The target is a beta-lactamase hydrolase-like protein phosphatase-like domain-containing protein from Azospirillum, possibly just one domain of it.

Target sequence: MPTLSQIADGVYAAGQLHDEDLAELARQGVKVIVNNRPDGEEPGQPTAGHAAEVAAKHGMAYHYIPVGREGPTEQAVDQMAAVLKDAQGPLVAHCRSGARSTNIYQMARARLAGAR

Starting nanobody (VHH), numbered sequentially along the chain: QVQLVESGGGLVQAGDSLRLSCAASGRTSGLYVFAWFRQAPGKEREFVAAINWSDGSTYYADSVRGRFTISKDNAKNTVNLRMNSLKSEDTAIYYCAADDLEDYRKPGRVWYYDYWGQGTQVTVSS

Structure prediction before any mutation:
């Protein structure tokens, strides 16, 4: 299990998650997984498709919102904002280290605040 | 997992010098580029300087060129930023960043770095 960094109430960022980590997060009461890591960044990296199946088996919602080295698209920020608005419990967003997940979270939160 | 820890920030007067240090630990083998970024209140994080760990090539934002010098210490596994002729506009939180990305032609993009320190405050009063 990578270290979970709390970035807001009920929102956490993490590095790469594997099958056993997803199972453990579900046991801890996590309801939503966001994967911000594009498939194929390194050998042995779990695919978003596989992780989505594992998350579903454990009753967690799963969202694939990749953020590459060029930064997020406007669409990715909108998708992240929608997920945050609709989340029904604790959320973990992950990438390679958690840094990209933390950054897109901040952008999405700013968008939600601006929509008032 | 890589850990970066900045030090050396503080309160200084315009025209003064400061030296920031970034110590890298953990799984540091294979890190290729180290950079300094800064974030002033209410602004986006901006590029300051970068250094290629292998060949020592350096890159600077135009706003700091000629005033700031980035350097490395292989023995201590540290990267330093010497800041001369400080201005009030240099007031910011300064962050160390690192990655194993070999494309150093664009070292100024925040999204190229997965490893970041927590930052050190530099305040320049007039």
């Amino acid at each position: 299990m990578p270290t979970l960094s709390q970035i807001a109430d009920g929102v956490y960022a993490a590095g790469q998650l594997h099958d056993e980590d997803l199972a453990e997060l579900a046991r801890q009461g996590v309801k939503v997984i966001v994967n911000n890591r594009p498939d194929g960044e390194e050998p042995g990296q779990p695919t978003a498709g596989h992780a989505a199946e594992v998350a579903a088996k454990h009753g967690m919602a799963y969202h694939y919102i990749p953020v590459g080295r060029e930064g997020p698209t406007e669409q990715a920020v909108d998708q992240m904002a929608a997920v945050l608005k609709d989340a029904q419990g604790p959320l973990v967003a992950h990438c390679r280290s958690g840094a990209r997940s933390t950054n897109i979270y901040q952008m999405a939160r700013a968008r939600l605040a601006g929509a008032r | 997992q890589v850990q970066l820890v900045e030090s050396g920030g503080g309160l200084v007067q315009a025209g003064d010098s400061l030296r920031l240090s970034c110590a890298a630990s953990g799984r540091t083998s294979g890190l290729y580029v180290f950079a300094w970024f800064r974030q002033a209140p209410g602004k986006e994080r901006e590029f300051v300087a970068a250094i290629n760990w292998s060949d020592g090539s350096t890159y600077y934002a135009d706003s700091v060129r000629g005033r700031f010098t980035i350097s490395k210490d292989n023995a201590k596994n540290t990267v330093n930023l010497r800041m001369n002729s400080l201005k009030s506009e240099d007031t910011a939180i300064y962050y160390c960043a690192a990655d194993d990305l070999e494309d150093y032609r664009k070292p100024g993009r925040v999204w190229y770095y997965d490893y970041w320190g927590q930052g050190t405050q530099v305040t320049v009063s007039s």

All structures and effects described here come from computational predictions of the interface, not from measurement.

The first trial, D99A+Y113R, gives a poorer predicted binder than the starting design, which remains the parent. In the binder's CDR3, Asp99 forms salt bridges with target Arg69 and Arg96, while Tyr113 only grazes target Arg69 and Ala99. The variant cannot be placed reliably on the target. Removing a negative charge and adding a positive one near arginines could both contribute.

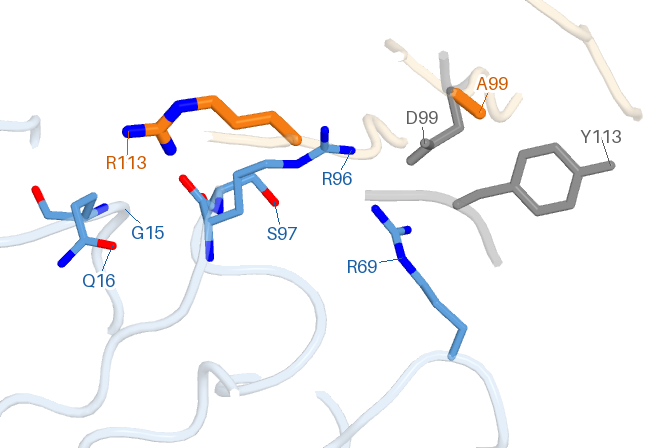
D99A+Y113R is overlaid on the parent's pose near target Arg69, Arg96 and Ser97, with old side chains gray, new ones orange and target residues blue. Throughout, dashed lines are the polar contacts of just the one model drawn; only those that persist from model to model count as bonds in the text.

W111F+Y115W is predicted to strengthen binding greatly and becomes the parent. Binder Phe111 lies against the same target residues as the tryptophan it replaces: Val67, Gly71, Pro72, Arg100, Asn103 and Met107. Binder Trp115 keeps the tyrosine's contact with target Ser97 and also reaches Arg96. A compact ring may fit the partly hydrophobic patch better at 111, and a broader one may cover more surface at 115, but the trial does not separate these effects.

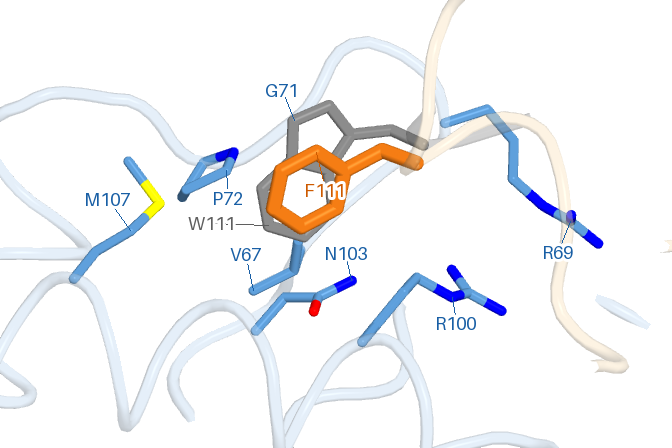
W111F is shown among target Val67, Gly71, Pro72, Arg100, Asn103 and Met107.

R109N+V110N underperforms in silico and is dropped. Binder Arg109 has a salt bridge with target Glu70, whereas Asn109 makes only a hydrogen bond to that residue's backbone. Binder Val110 brushes target Asn103, and Asn110 has no lasting contact. The lost charge pair is a plausible cause, though the change at 110 may also matter.

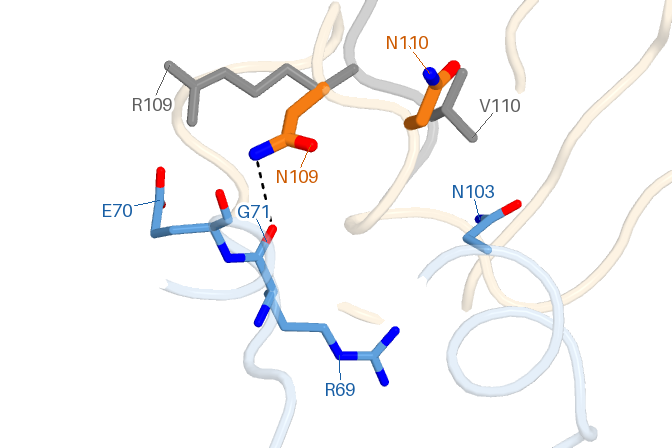
R109N+V110N is shown near target Glu70 and Asn103.

With N52I+Y104T+K106Y, the design is a better predicted binder, and all three mutations carry forward. Binder positions 52, in CDR2, and 104, in CDR3, make no consistent target contact before or after. Binder Lys106 gives up a salt bridge with target Glu70, and Tyr106 forms nothing stable in its place. The contacts do not explain the gain.

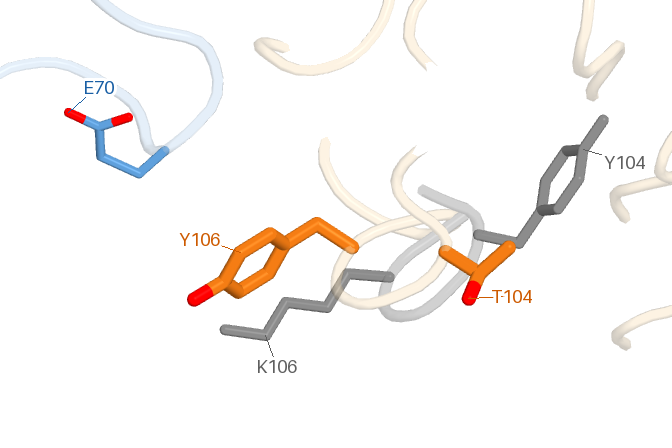
K106Y and Y104T are shown with target Glu70.

R109K+Y112R+D114L is predicted to weaken binding sharply, and the parent stays. In the parent, binder Asp114 forms salt bridges with target Arg69, Arg96 and Arg100, rests against Arg96 and hydrogen-bonds to the backbone of Ser97. Binder Tyr112 has a backbone hydrogen bond with target Arg69, and Arg109 now lies against target Glu70 and bonds to its backbone. The variant has no dependable binding mode. Leucine cannot balance the target's arginines, and an arginine at 112 probably adds repulsion.

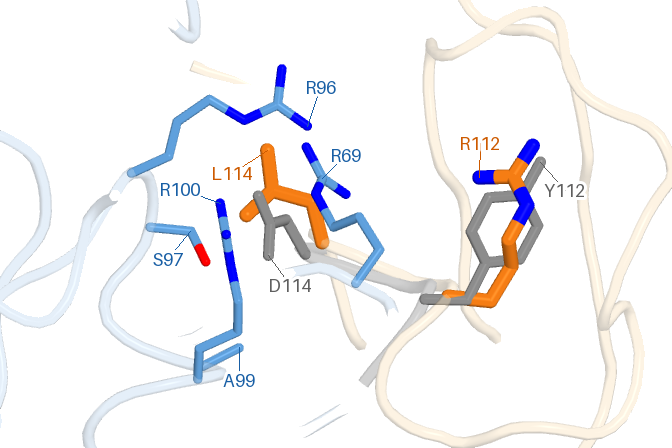
D114L and Y112R are overlaid on the parent's pose near target Arg69, Arg96, Ser97 and Arg100.

Y112T+D114E yields a much poorer predicted binder and is discarded. The model no longer settles on a pose, so neither binder Tyr112's bond to target Arg69 nor Asp114's salt bridges have a clear replacement. Glutamate keeps the charge but is one methylene longer, which suggests that the site needs aspartate's exact reach. The β-branched threonine at 112 could also disturb the loop.

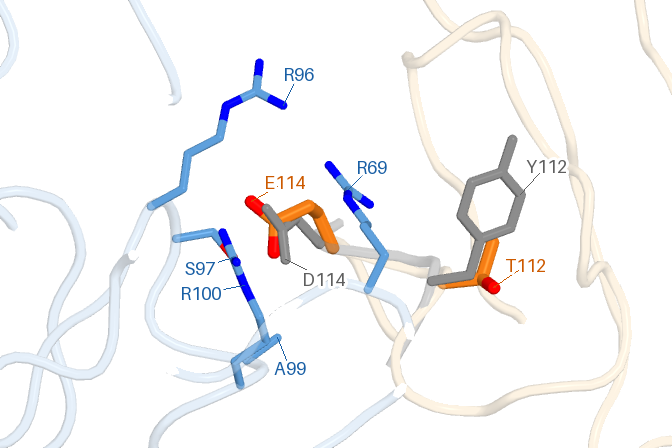
D114E and Y112T are shown near target Arg69, Arg96, Ser97 and Arg100.

D99V+Y113K+D114T falls far below the parent in silico, with no reliable pose, and is set aside. It removes the binder carboxylates at 99 and 114, both of which pair with target Arg69 and Arg96. It also puts a lysine where Tyr113 lightly touches target Ala99. The loop likely loses its charge complementarity to this basic surface.

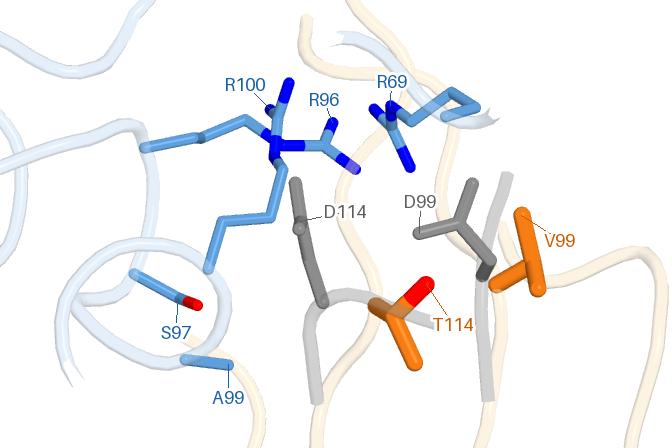
D114T and D99V are overlaid on the parent's pose near target Arg69, Arg96 and Arg100.

G30S+P107I+Y112A outperforms the parent in silico and replaces it. Binder positions 30, in CDR1, and 107, in CDR3, stay out of steady contact with the target. Ala112 merely grazes target Arg69, losing the backbone hydrogen bond seen with tyrosine. Elsewhere, binder Asp100 adds a salt bridge with target Arg69, and Tyr106 comes to rest against target Glu70. Removing a proline and a bulky ring may let CDR3 settle differently, though no single mutation can be credited.

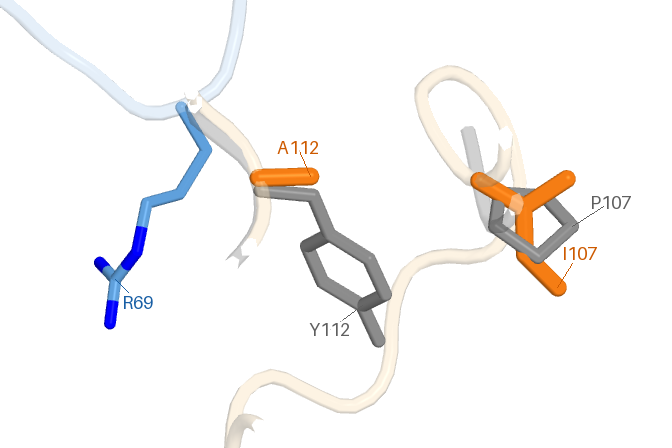
Y112A and P107I are shown with target Arg69.

D99Y+V110L+F111W is predicted to bind much more weakly, so the parent is kept. Tyrosine cannot reproduce binder Asp99's salt bridges with target Arg69 and Arg96. The other mutations enlarge Val110, which skims target Asn103, and Phe111, which fills the patch around target Pro72. No clear pose emerges. Since the starting design accommodates Trp111, the missing charge is the likelier cause of that.

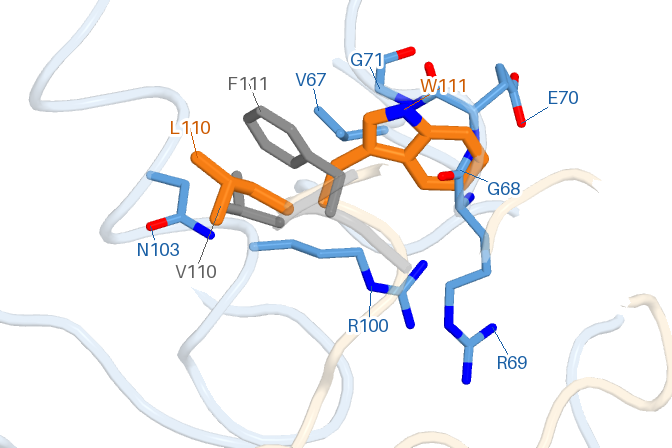
F111W and V110L are overlaid on the parent's pose near target Val67, Gly71, Arg100 and Asn103.

For Y106K+W115D, predicted binding drops steeply, and neither mutation is retained. In the parent, binder Tyr106 lies against target Arg69 and Glu70, and Trp115 against target Ser97, while the variant's placement is uncertain. Earlier parents hold a pose with Lys106, so suspicion falls more on replacing the ring at 115 with a small acid. Extra negative charge apparently does not help everywhere in this loop.

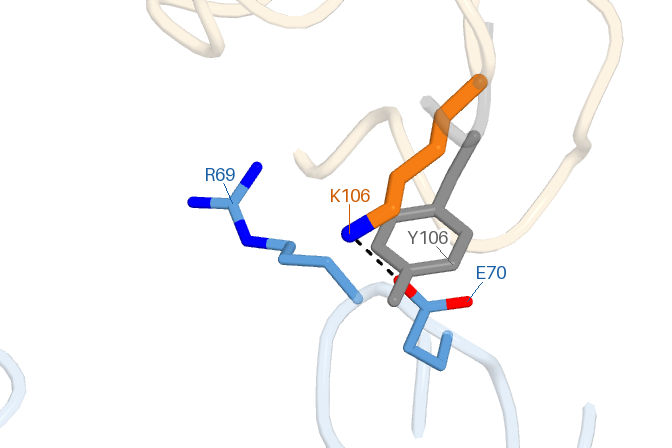
Y106K is shown beside target Arg69 and Glu70.

F111W+A112Y+W115Y makes a far poorer predicted binder and is not adopted. It restores the binder's starting residues at the positions facing the patch around target Pro72, the side of Arg69 and Ser97. The model finds no convincing pose, although it places the starting design with these same residues. The result agrees with the earlier gain from W111F+Y115W and suggests that their effects depend on the rest of the binder.

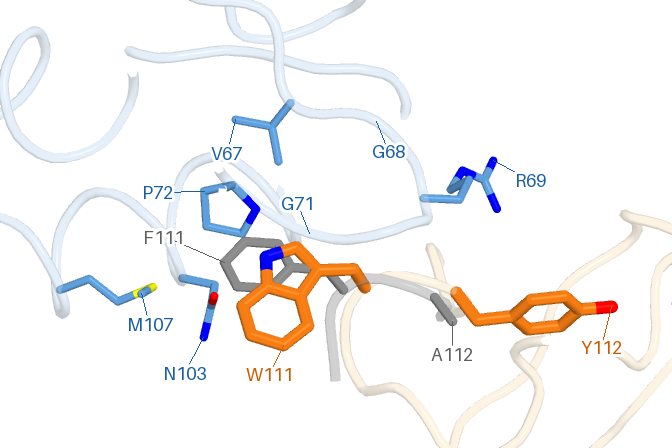
F111W and A112Y are shown near target Val67, Arg69, Pro72 and Met107.

Y106L+A112Y leaves predicted binding essentially unchanged, and the parent stays. Binder Leu106 covers target Arg69 and Glu70 as the tyrosine does, so an aromatic ring seems unnecessary there. Binder Tyr112 regains backbone hydrogen bonding with target Arg69, while Asp100 loses its salt bridge to the same arginine. These changes may offset each other.

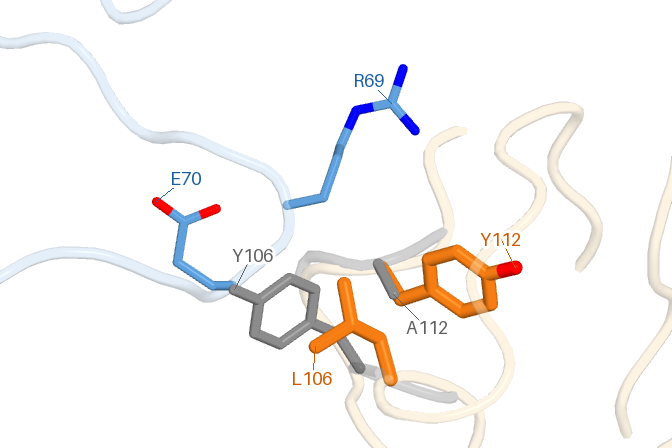
Y106L+A112Y is shown beside target Arg69 and Glu70.

D100V+Y106G+F111H underperforms badly in silico and is dropped. Valine removes the charge that binder Asp100 offers target Arg69 and Arg96, and glycine removes the side chain covering target Arg69 and Glu70. Histidine brings a smaller, more polar ring to the patch lined by target Val67, Pro72 and Met107. With no trustworthy pose, any of these could be responsible.

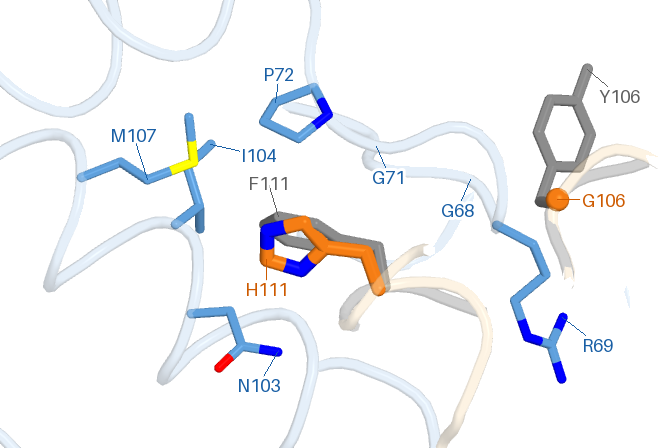
F111H and Y106G are overlaid on the parent's pose near target Arg69, Pro72, Asn103 and Met107.

D100V+Y106H+Y113L is also predicted to weaken binding greatly and is discarded. Binder Phe111 is intact this time, yet the pose is again unresolved. Losing Asp100's salt bridges with target Arg69 and Arg96 is a cause the two trials could share. However, this variant also alters binder Tyr106's packing on target Arg69 and Glu70, and Tyr113's slight contact with target Ala99.

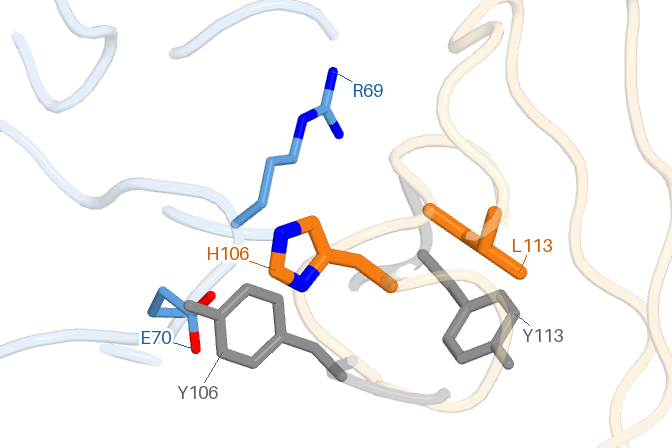
Y106H and Y113L are shown with target Arg69 and Glu70.

The D99G+Y106A variant is a much poorer predicted binder, leaving the parent in place. Glycine removes binder Asp99's pairing with target Arg69 and Arg96 and may loosen the loop, while alanine offers target Arg69 and Glu70 little surface. The model cannot position this variant with confidence, as with the previous replacements of Asp99.

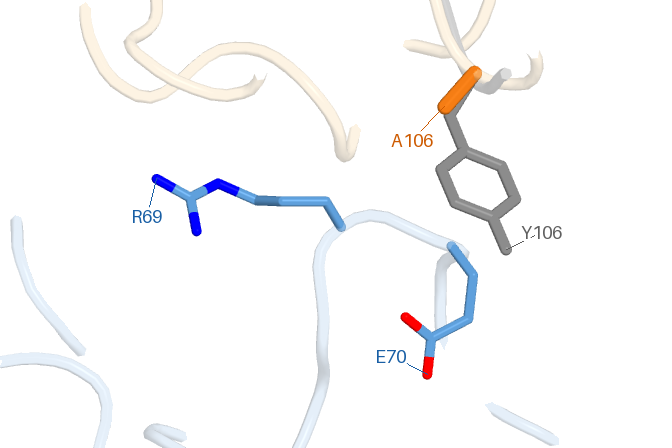
Y106A is overlaid on the parent's pose beside target Arg69 and Glu70.

Y106R+R109T+Y113I underperforms by a wide margin in silico and is not kept. A pose survives, but binder Arg106 only skims target Arg69 and Glu70, where the tyrosine packs. Binder Thr109 loses the hydrogen bond to the Glu70 backbone and just brushes target Arg69, and Ile113 touches target Arg69 and Ala99 lightly. Binder Ala112 gains backbone hydrogen bonding with Arg69, which apparently cannot make up for the looser hold on this target loop.

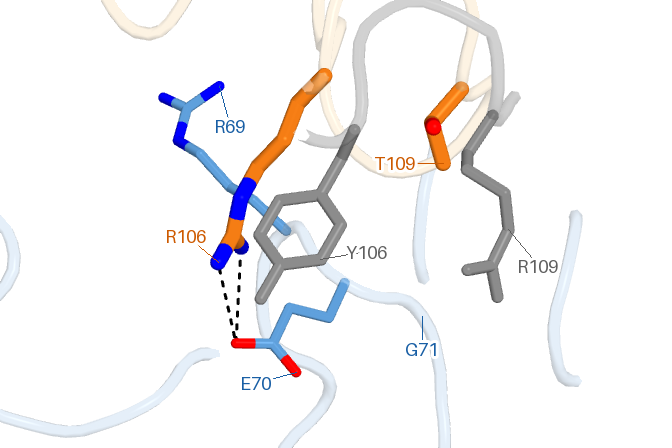
Y106R and R109T are shown near target Arg69, Glu70 and Gly71.

D99E+F111I+A112G is predicted to weaken binding severely, gives no settled pose and is dropped. Glutamate lengthens the binder acid that pairs with target Arg69 and Arg96. Isoleucine replaces the flat ring lying on target Gly71 and Pro72, and glycine adds flexibility where Ala112 grazes target Arg69. Keeping charge and hydrophobicity is not enough here, perhaps because shape and loop stiffness also matter.

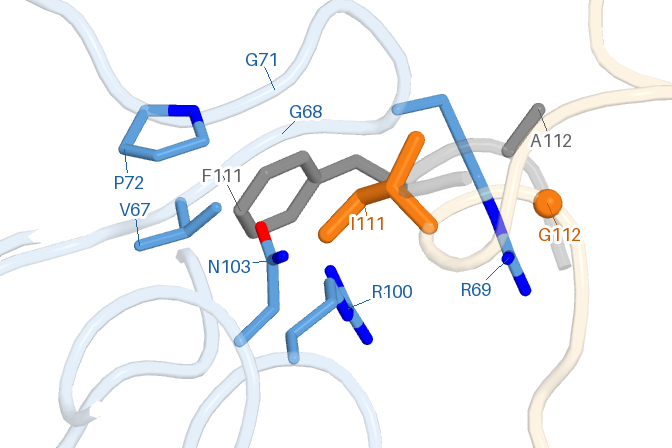
F111I and A112G are overlaid with target Val67, Arg69, Gly71, Pro72 and Asn103.

The best design overall is the parent produced by G30S+P107I+Y112A, which also carries W111F+Y115W and N52I+Y104T+K106Y. It is a far better predicted binder than the starting design, and its interface is modelled with confidence.

Final sequence: QVQLVESGGGLVQAGDSLRLSCAASGRTSSLYVFAWFRQAPGKEREFVAAIIWSDGSTYYADSVRGRFTISKDNAKNTVNLRMNSLKSEDTAIYYCAADDLEDTRYIGRVFAYDWWGQGTQVTVSS

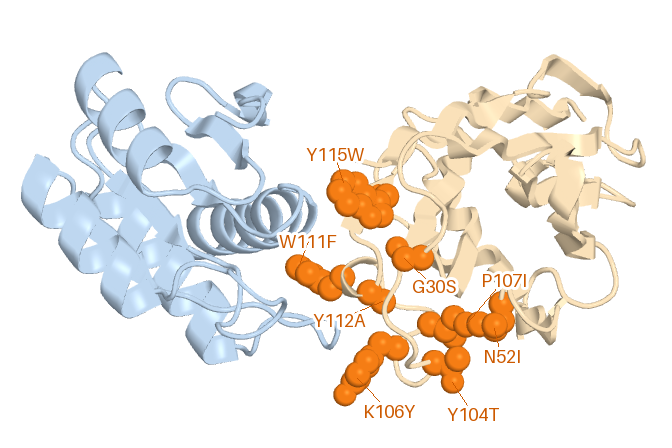
The final complex is shown with the target pale blue, the binder pale orange and side chains that differ from the start as orange spheres.

The predictions favor a CDR3 that meets the target's basic surface with short acids. Binder Asp99, Asp100 and Asp114 all pair with target Arg69 and Arg96, and Asp114 also reaches Arg100 and the Ser97 backbone. Aromatic packing completes this core, with binder Phe111 on the patch formed by target Val67, Gly71, Pro72, Arg100, Asn103 and Met107, and Trp115 against target Ser97. Along the target's Arg69–Glu70 loop, the models favor tyrosine or leucine at binder position 106, Leu101 against Arg69, and Arg109 bonding to the Glu70 backbone. Position 112 can hold alanine or tyrosine.

The changes to avoid are neutralizing or lengthening those aspartates, adding positive charge at 112 or 113, shortening Arg109, and giving up the rings at 111 and 115. Every trial changes several residues at once, so these preferences are inferred from combinations.